# Fitting an antibody Fv to a mixed polar and hydrophobic surface

This site posed a problem of mixed chemistry: acidic, basic and amide side chains lay among exposed backbone groups and hydrophobic residues on helices and loops. A binder covering such a surface has to fit the greasy parts while compensating the polar ones for the water they lose. The target was a putative bacterial transcriptional regulator, possibly one domain of it.

Target sequence: MPIIVRLDVMLARRKVRSIELAQAIGISETNISLLKSGKVKAIRFSTLEAICRYLQCQPGDLLEYEPEEASSERPARSETVASG

Starting Fv: VH: QVQLVQSGAEVKKPGASVKVSCKASGYTFEYSQYSWVRQAPGQGIEWMGWITTLGGYPNYAQKVQGRVTMTTDRSTSTAYMDLRSLRSDDTAVYYCARDIYVELESGDYLYLKLVWGQGTTVTVSS VL: DVVMTQSPLSLPVTLGQPASISCRSSQSLDFAPGVSELNWFQQRPGQSPRRLIYKVSNRDSGVPDRFSGSGSGTDFTLKISRVEAEDVGFYYCMQTLDVPRTFGGGTKVEIK

Folding the sequences together gives this model.
């Protein structure tokens, strides 16, 4: 969640379809889809390198840090008692 | 139906080259790839490489790197694998394969299957 | 290169009985947690290879449901719940995580 893969932005900038990228770097379309959706919890450095090479970009163009807001944290049990 | 038809059998001497063709019919999706594998007599299957149909980034197995060139011709829907400096251990049946996608009305793609050519026997005899 | 090791090399089976083939990789095949790039192929005598299973457990189009795959990380299994005569041939696992793609050595399934 706090680290987000922004593959959609770079694909749009380079006018590259996700399936074209998948075929070019040798990973499945479903794996590219996982990267685009943010449902993946990890990315291999070899995958990141292949994407950067094909799209002519830096890892920082693909990875962002979005800290969660404090108000979105799950409160402890004490908060439930206080609302009581 | 999608078919991959490969060129006919070849007999070559060591040091020669062979160029195997793989023609696709019944399929026009431009974002696909051709994979090439080979199988020596009595042996398992060995991956050789792949190339995208749009002349993208080819990828070759290390064992054949420097001796193989894979190309495509979009106008004829044909892929080629050119293997140079042939050795007796290049004797094998060579297969091409292609992933098949269906384009949905939404503009998305659905993966269906991998289709194979019939194989091309290449014999390298000293 | 990722080394794929299959066992057994030869698997005599009785019609109607289950069969199981093991495949191990020299390194993890995980693209991401819970997502492994392991495939299973069938090659009947005199025929081209046919993919049965992709991404560990997904059957390719037209593959009967008696074929199933399981596993994760480095250890994978193909099962045939009830072997039929048409299942005779060679079976190969293949990893598609890294380049070069690599196959296991194969398992010959035959009716005893």

All structures and binding outcomes here came from computed models of the complex, not from measurements. Numbering runs sequentially along each chain. Each round was built on the best design so far, called the baseline, and compared with it.

## Round 1: VH E103G / VL A32D

Combining VH E103G with VL A32D ranked far below the starting design. VH Glu103 in CDR-H3 had only grazed target Arg17, and VL Ala32 in CDR-L1 had brushed target Val40 and Ala42. The variant could not be placed reliably on the target, which such marginal contacts did not explain.

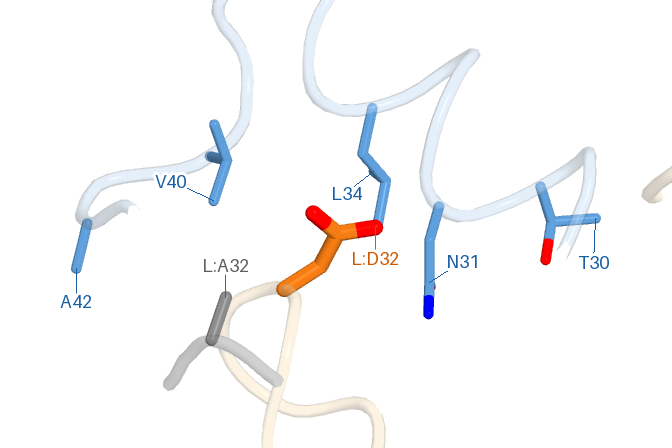
VL A32D overlaid on the earlier pose near target Val40 and Ala42, with the old side chain gray, the new one orange and target residues blue. Throughout, dashed lines are the polar contacts of just the one model drawn; the text follows the consensus of the predictions, so the two can differ.

## Round 2: VH L54Y

With VH L54Y, the modelled interaction got stronger, and the change was kept. Leucine at this CDR-H2 position had made no consistent contact. Tyrosine lay against target Glu20 and Gln23 and hydrogen-bonded to the backbone of target Glu20 and Ala24. Its longer reach and polar tip probably let an idle position engage the helix.

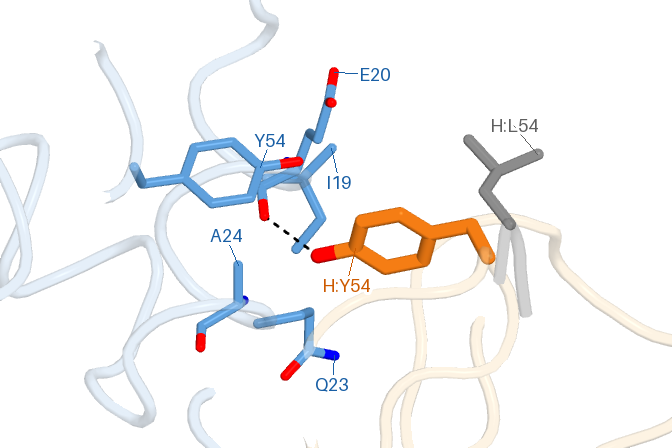
VH L54Y beside target Glu20, Gln23 and Ala24.

## Round 3: VH Y31N/Y101W / VL F31I/Y54G

VH Y31N/Y101W with VL F31I/Y54G made predicted affinity fall sharply. VH Tyr31 had covered target Arg17, Ile19 and Glu20, VH Tyr101 had touched target Ile19, and VL Phe31 had rested on target Ile27, Asn31 and Leu35. VL Tyr54, in the framework, had no stable partner. No dependable complex emerged, and with several aromatics replaced together, no single change could be blamed.

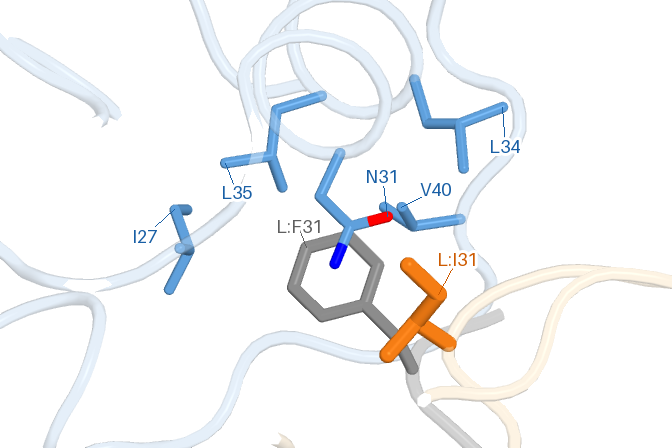
VL F31I overlaid on the earlier pose near target Ile27, Asn31 and Leu35.

## Round 4: VH Q33R/G55K

VH Q33R/G55K scored above the baseline and replaced it. In CDR-H1, Arg33 kept glutamine's hydrogen bond to the backbone of target Gln23 and added packing against that residue. In CDR-H2, where glycine had made no lasting contact, Lys55 lay along target Glu20 and formed a salt bridge with it.

The neighbours adjusted too. VH Trp50 gained a hydrogen bond to the target Ala24 backbone and VH Thr52 settled against target Gln23 and Ala24, while VH Tyr54 lost its backbone bonds and its Gln23 contact. Charge pairing and added packing were both plausible contributors.

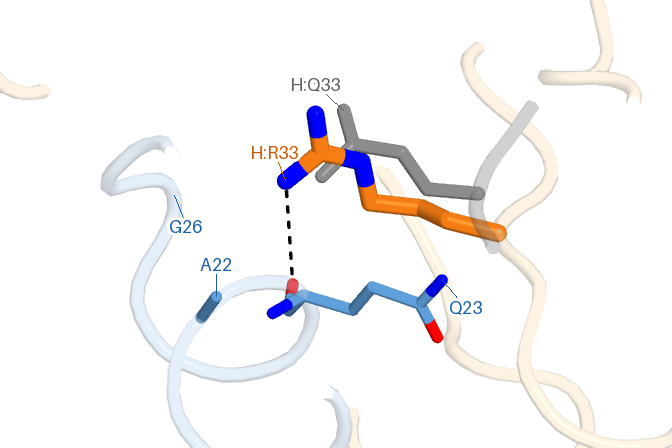
VH Q33R beside target Ala22, Gln23 and Gly26.

## Round 5: VH Y57F

VH Y57F left predicted affinity about level, so tyrosine stayed. Either ring at this CDR-H2 position leaned on target Ala24 and target Tyr54, suggesting that the hydroxyl added little. Nearby, VH Lys55 lost its packing against target Glu20, and the VH Arg33 backbone gained a hydrogen bond to target Gln23.

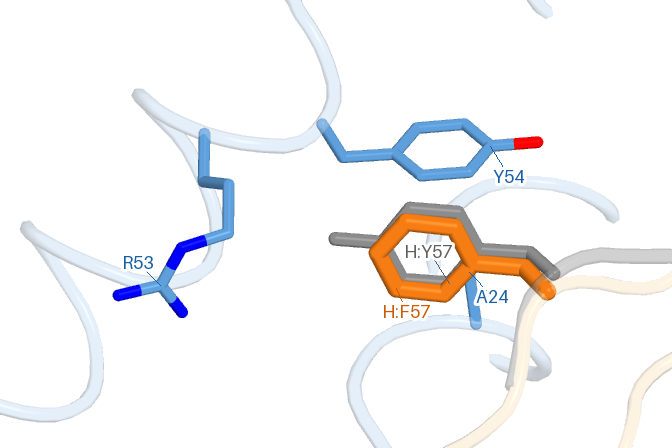
VH Y57F beside target Ala24, Arg53 and Tyr54.

## Round 6: VL F31L

The VL F31L variant was much less likely to bind, by the model. Phe31 in CDR-L1 had spanned target Ile27, Asn31, Leu34 and Leu35, a largely hydrophobic patch. With leucine, no convincing binding arrangement was found. This isolated change suggested that hydrophobicity alone was insufficient and that the broad, flat ring mattered.

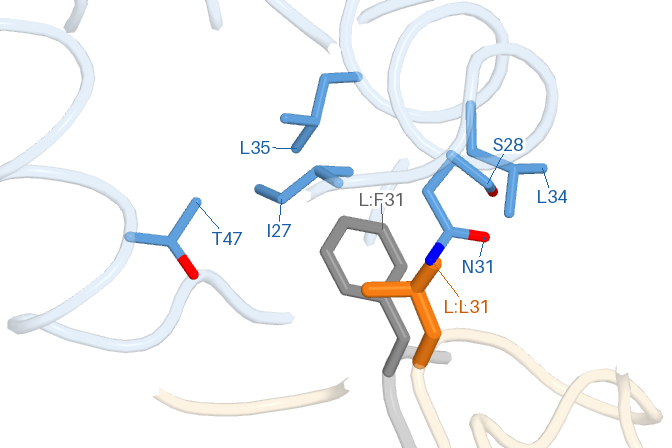
VL F31L overlaid on the earlier pose near target Ile27, Asn31, Leu34 and Leu35.

## Round 7: VH Y31F

VH Y31F ranked alongside the baseline and was not adopted. Phenylalanine preserved the CDR-H1 packing against target Arg17, Ile19 and Glu20. The position's backbone hydrogen bond to target Gln23 disappeared, but VH Arg33 picked up bonds to that residue. The ring appeared to be the useful part of this tyrosine.

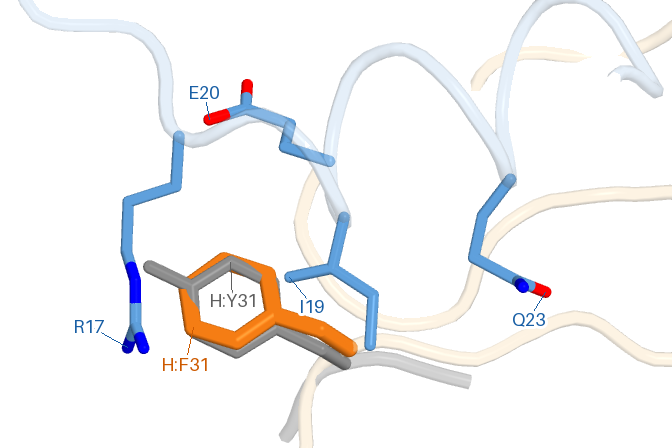
VH Y31F beside target Arg17, Ile19, Glu20 and Gln23.

## Round 8: VH R33G

After VH R33G, the modelled interaction got weaker. Glycine still hydrogen-bonded to target Gln23 through its own backbone, but arginine's packing was gone, and VH Trp50 moved its hydrogen bond from the target Ala24 backbone to that of Gln23. A main-chain bond apparently could not replace a long polar side chain.

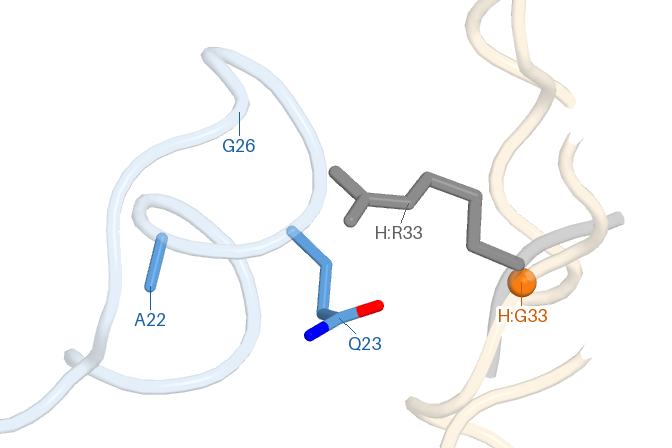
VH R33G beside target Ala22, Gln23 and Gly26.

## Round 9: VL F31Y

VL F31Y scored far below the baseline. Tyrosine hydrogen-bonded to the target Asn31 backbone, kept contact with target Asn31 and Leu34, and reached Val40, but it left Ile27 and Leu35. VH Tyr101 also gained contact with target Glu29. The hydroxyl may have shifted the ring out of its hydrophobic seat, at a cost the new bond did not repay.

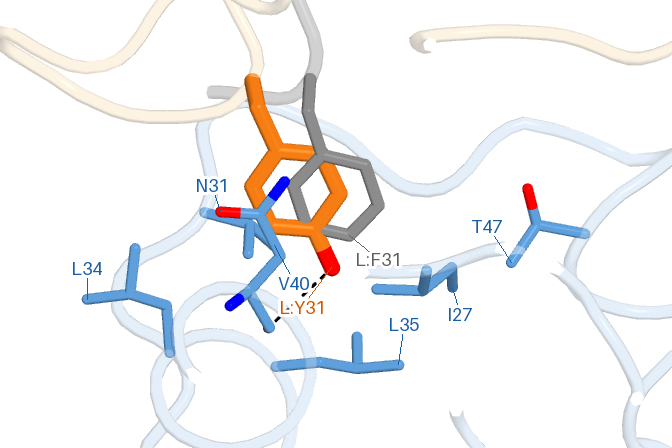
VL F31Y beside target Ile27, Asn31, Leu34, Leu35 and Val40.

## Round 10: VH R33N / VL F31Y

Predicted affinity fell steeply when VH R33N accompanied VL F31Y. The model no longer settled on a binding position. Asparagine was probably too short to reproduce arginine's hold on target Gln23, but tyrosine on the patch around target Leu35 had already been costly alone, so asparagine's share remained unknown.

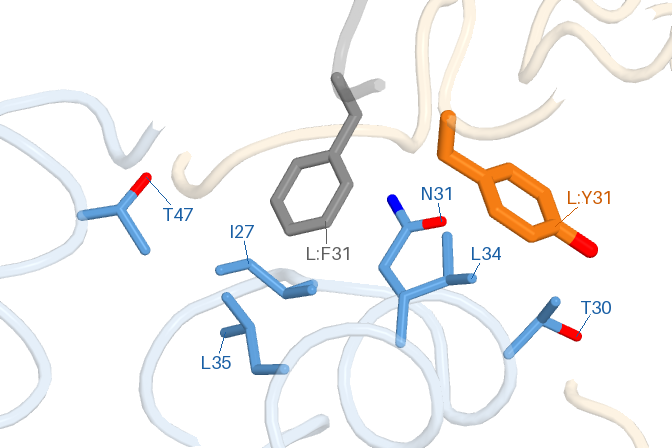
VL F31Y overlaid on the earlier pose near target Ile27, Asn31, Leu34 and Leu35.

## Round 11: VH Y109R / VL A32G/P33A/L97I

VH Y109R with VL A32G/P33A/L97I ranked higher and became the baseline. In CDR-H3, Tyr109 had lain against target Arg17 and Ile19. Arginine instead formed a salt bridge with target Glu29, although it sat close to the like charge of Arg17.

VL Ala33 reached target Leu34 and Lys39, where proline had made no regular contact, perhaps because CDR-L1 had become more flexible. VL Gly32 only skimmed the surface, and VL Ile97 met target Arg44 as leucine had. VH Arg33 also gained a hydrogen bond to target Gln23. The credit could not be divided among the changes.

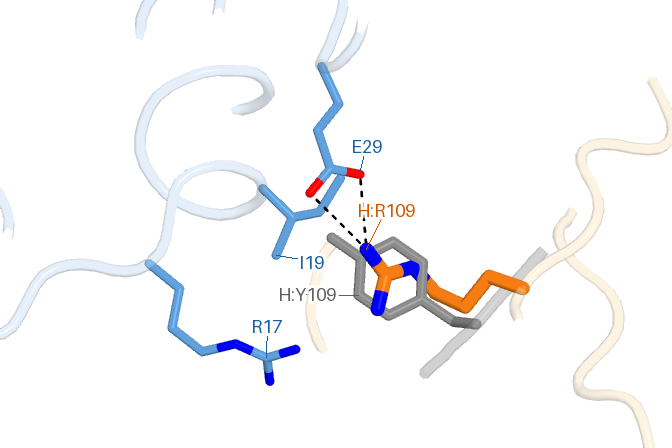
VH Y109R beside target Arg17, Ile19 and Glu29.

## Round 12: VL F31Q/D98Y

VL F31Q/D98Y made the modelled interaction much weaker, leaving no trustworthy pose. Glutamine put a polar amide where the ring had covered target Asn31, Leu34, Leu35 and Val40. Tyrosine removed the CDR-L3 carboxylate that had paired with target Arg44 and hydrogen-bonded to target Ser46. Either loss could have mattered.

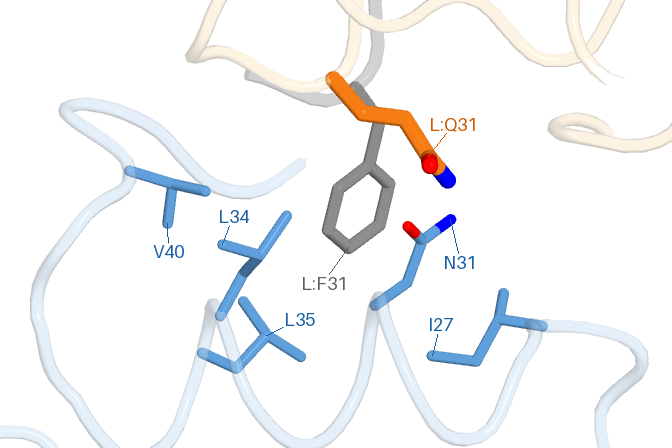
VL F31Q overlaid on the earlier pose near target Asn31, Leu34, Leu35 and Val40.

## Round 13: VH L110Y

VH L110Y scored about even with the baseline, and leucine was retained. Neither side chain at this CDR-H3 position engaged the target consistently, which fitted the flat result. Elsewhere, VL Gly32 gained a backbone-to-backbone hydrogen bond with target Lys41, while VL Phe31 lost contact with target Leu34.

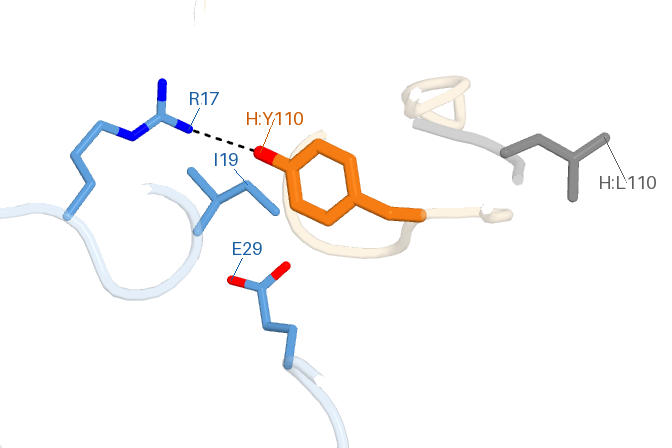
VH L110Y near target Arg17, Ile19 and Glu29, with the old binder overlaid on the new pose.

## Round 14: VH R33L

With VH R33L, the design ranked far lower. Arginine had hydrogen-bonded to both the backbone and the side chain of target Gln23, and the leucine variant could not be docked with confidence. Leucine did more damage than glycine had against an earlier baseline, possibly because it crowded polar groups without offering them a partner.

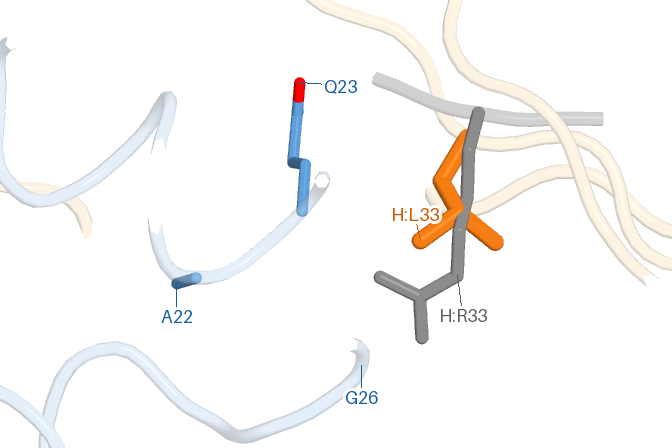
VH R33L beside target Ala22, Gln23 and Gly26.

## Round 15: VH R33N/Y54K / VL F31S/I97Y

By the model, VH R33N/Y54K plus VL F31S/I97Y was far less likely to bind. The replaced VH residues had engaged target Gln23 and Glu20, and the VL residues had covered the hydrophobic patch and target Arg44. No credible complex remained to inspect. Earlier single changes made the losses of VH Arg33 and VL Phe31 likely causes, without clearing the others.

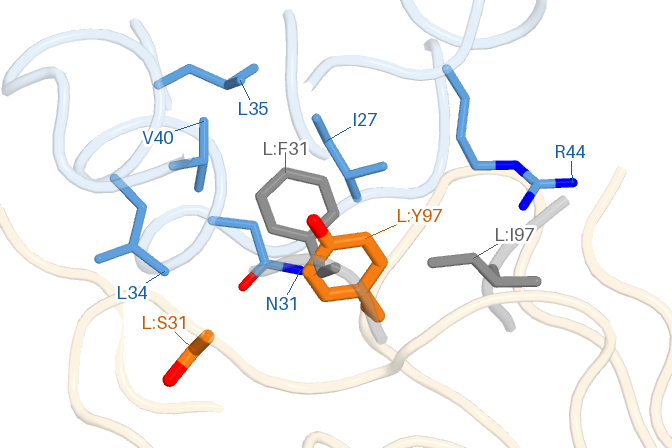
VL F31S/I97Y overlaid on the earlier pose near target Asn31, Leu34, Leu35 and Arg44.

## Round 16: VH Y31M/Y54H / VL E37F/D98V

VH Y31M/Y54H with VL E37F/D98V brought a large fall in predicted affinity. Both VH tyrosines had touched target Glu20, with Tyr31 also covering target Arg17 and Ile19. VL Glu37 had bonded to target Asn31, and VL Asp98 to target Arg44 and Ser46. Hydrophobic replacements could not supply those polar bonds, but the variant's placement was uncertain and the causes were inseparable.

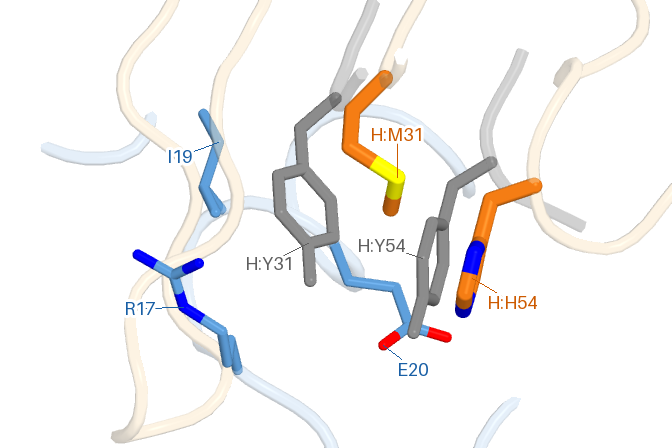
VH Y31M/Y54H overlaid on the earlier pose near target Arg17, Ile19 and Glu20.

## Round 17: VH Y57F

VH Y57F, now on the updated baseline, again ranked about the same and was not kept. Phenylalanine held the contacts with target Ala24 and Tyr54 and added target Arg53. The extra contact brought no evident benefit, and the hydroxyl still looked dispensable.

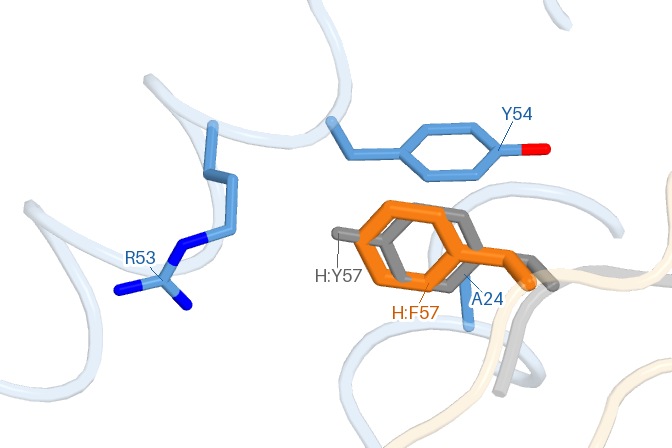
VH Y57F beside target Ala24, Arg53 and Tyr54.

## The final design and what the target favored

The best design came from round 11 and carried VH Q33R/L54Y/G55K/Y109R and VL A32G/P33A/L97I. It ranked far above the start, although its interface was predicted with only moderate confidence.

Final Fv: VH: QVQLVQSGAEVKKPGASVKVSCKASGYTFEYSRYSWVRQAPGQGIEWMGWITTYKGYPNYAQKVQGRVTMTTDRSTSTAYMDLRSLRSDDTAVYYCARDIYVELESGDRLYLKLVWGQGTTVTVSS VL: DVVMTQSPLSLPVTLGQPASISCRSSQSLDFGAGVSELNWFQQRPGQSPRRLIYKVSNRDSGVPDRFSGSGSGTDFTLKISRVEAEDVGFYYCMQTIDVPRTFGGGTKVEIK

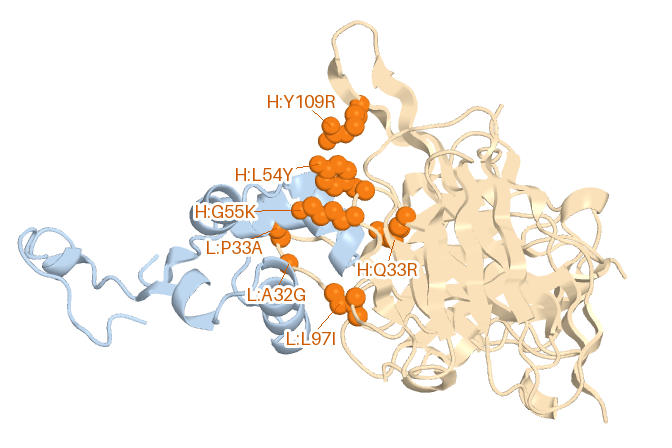
The whole final complex, with the target pale blue, the binder pale orange and side chains that differ from the start as orange spheres.

The predictions most clearly favored phenylalanine at VL 31, on the patch around target Leu34 and Leu35, and a long hydrogen-bond donor, arginine, at VH 33 facing target Gln23. At VH 31 and VH 57, tyrosine and phenylalanine served about equally, while VH 54 did better with tyrosine than leucine.

Around these positions, the preferred design matched charges: VH Lys55 with target Glu20, VH Arg109 with target Glu29, and VL Asp98 with target Arg44. It also kept VH Trp50 and VL Arg101 bonded to the target backbone, and VL Glu37 and Lys55 to target Asn31. None of these residues was tested alone, so their individual value was less certain.

The models argued against leucine or tyrosine at VL 31, however conservative those changes looked, and against glycine or especially leucine at VH 33. Replacing the acidic VL contacts with bulky or hydrophobic residues also looked risky, though that evidence came only from combined changes.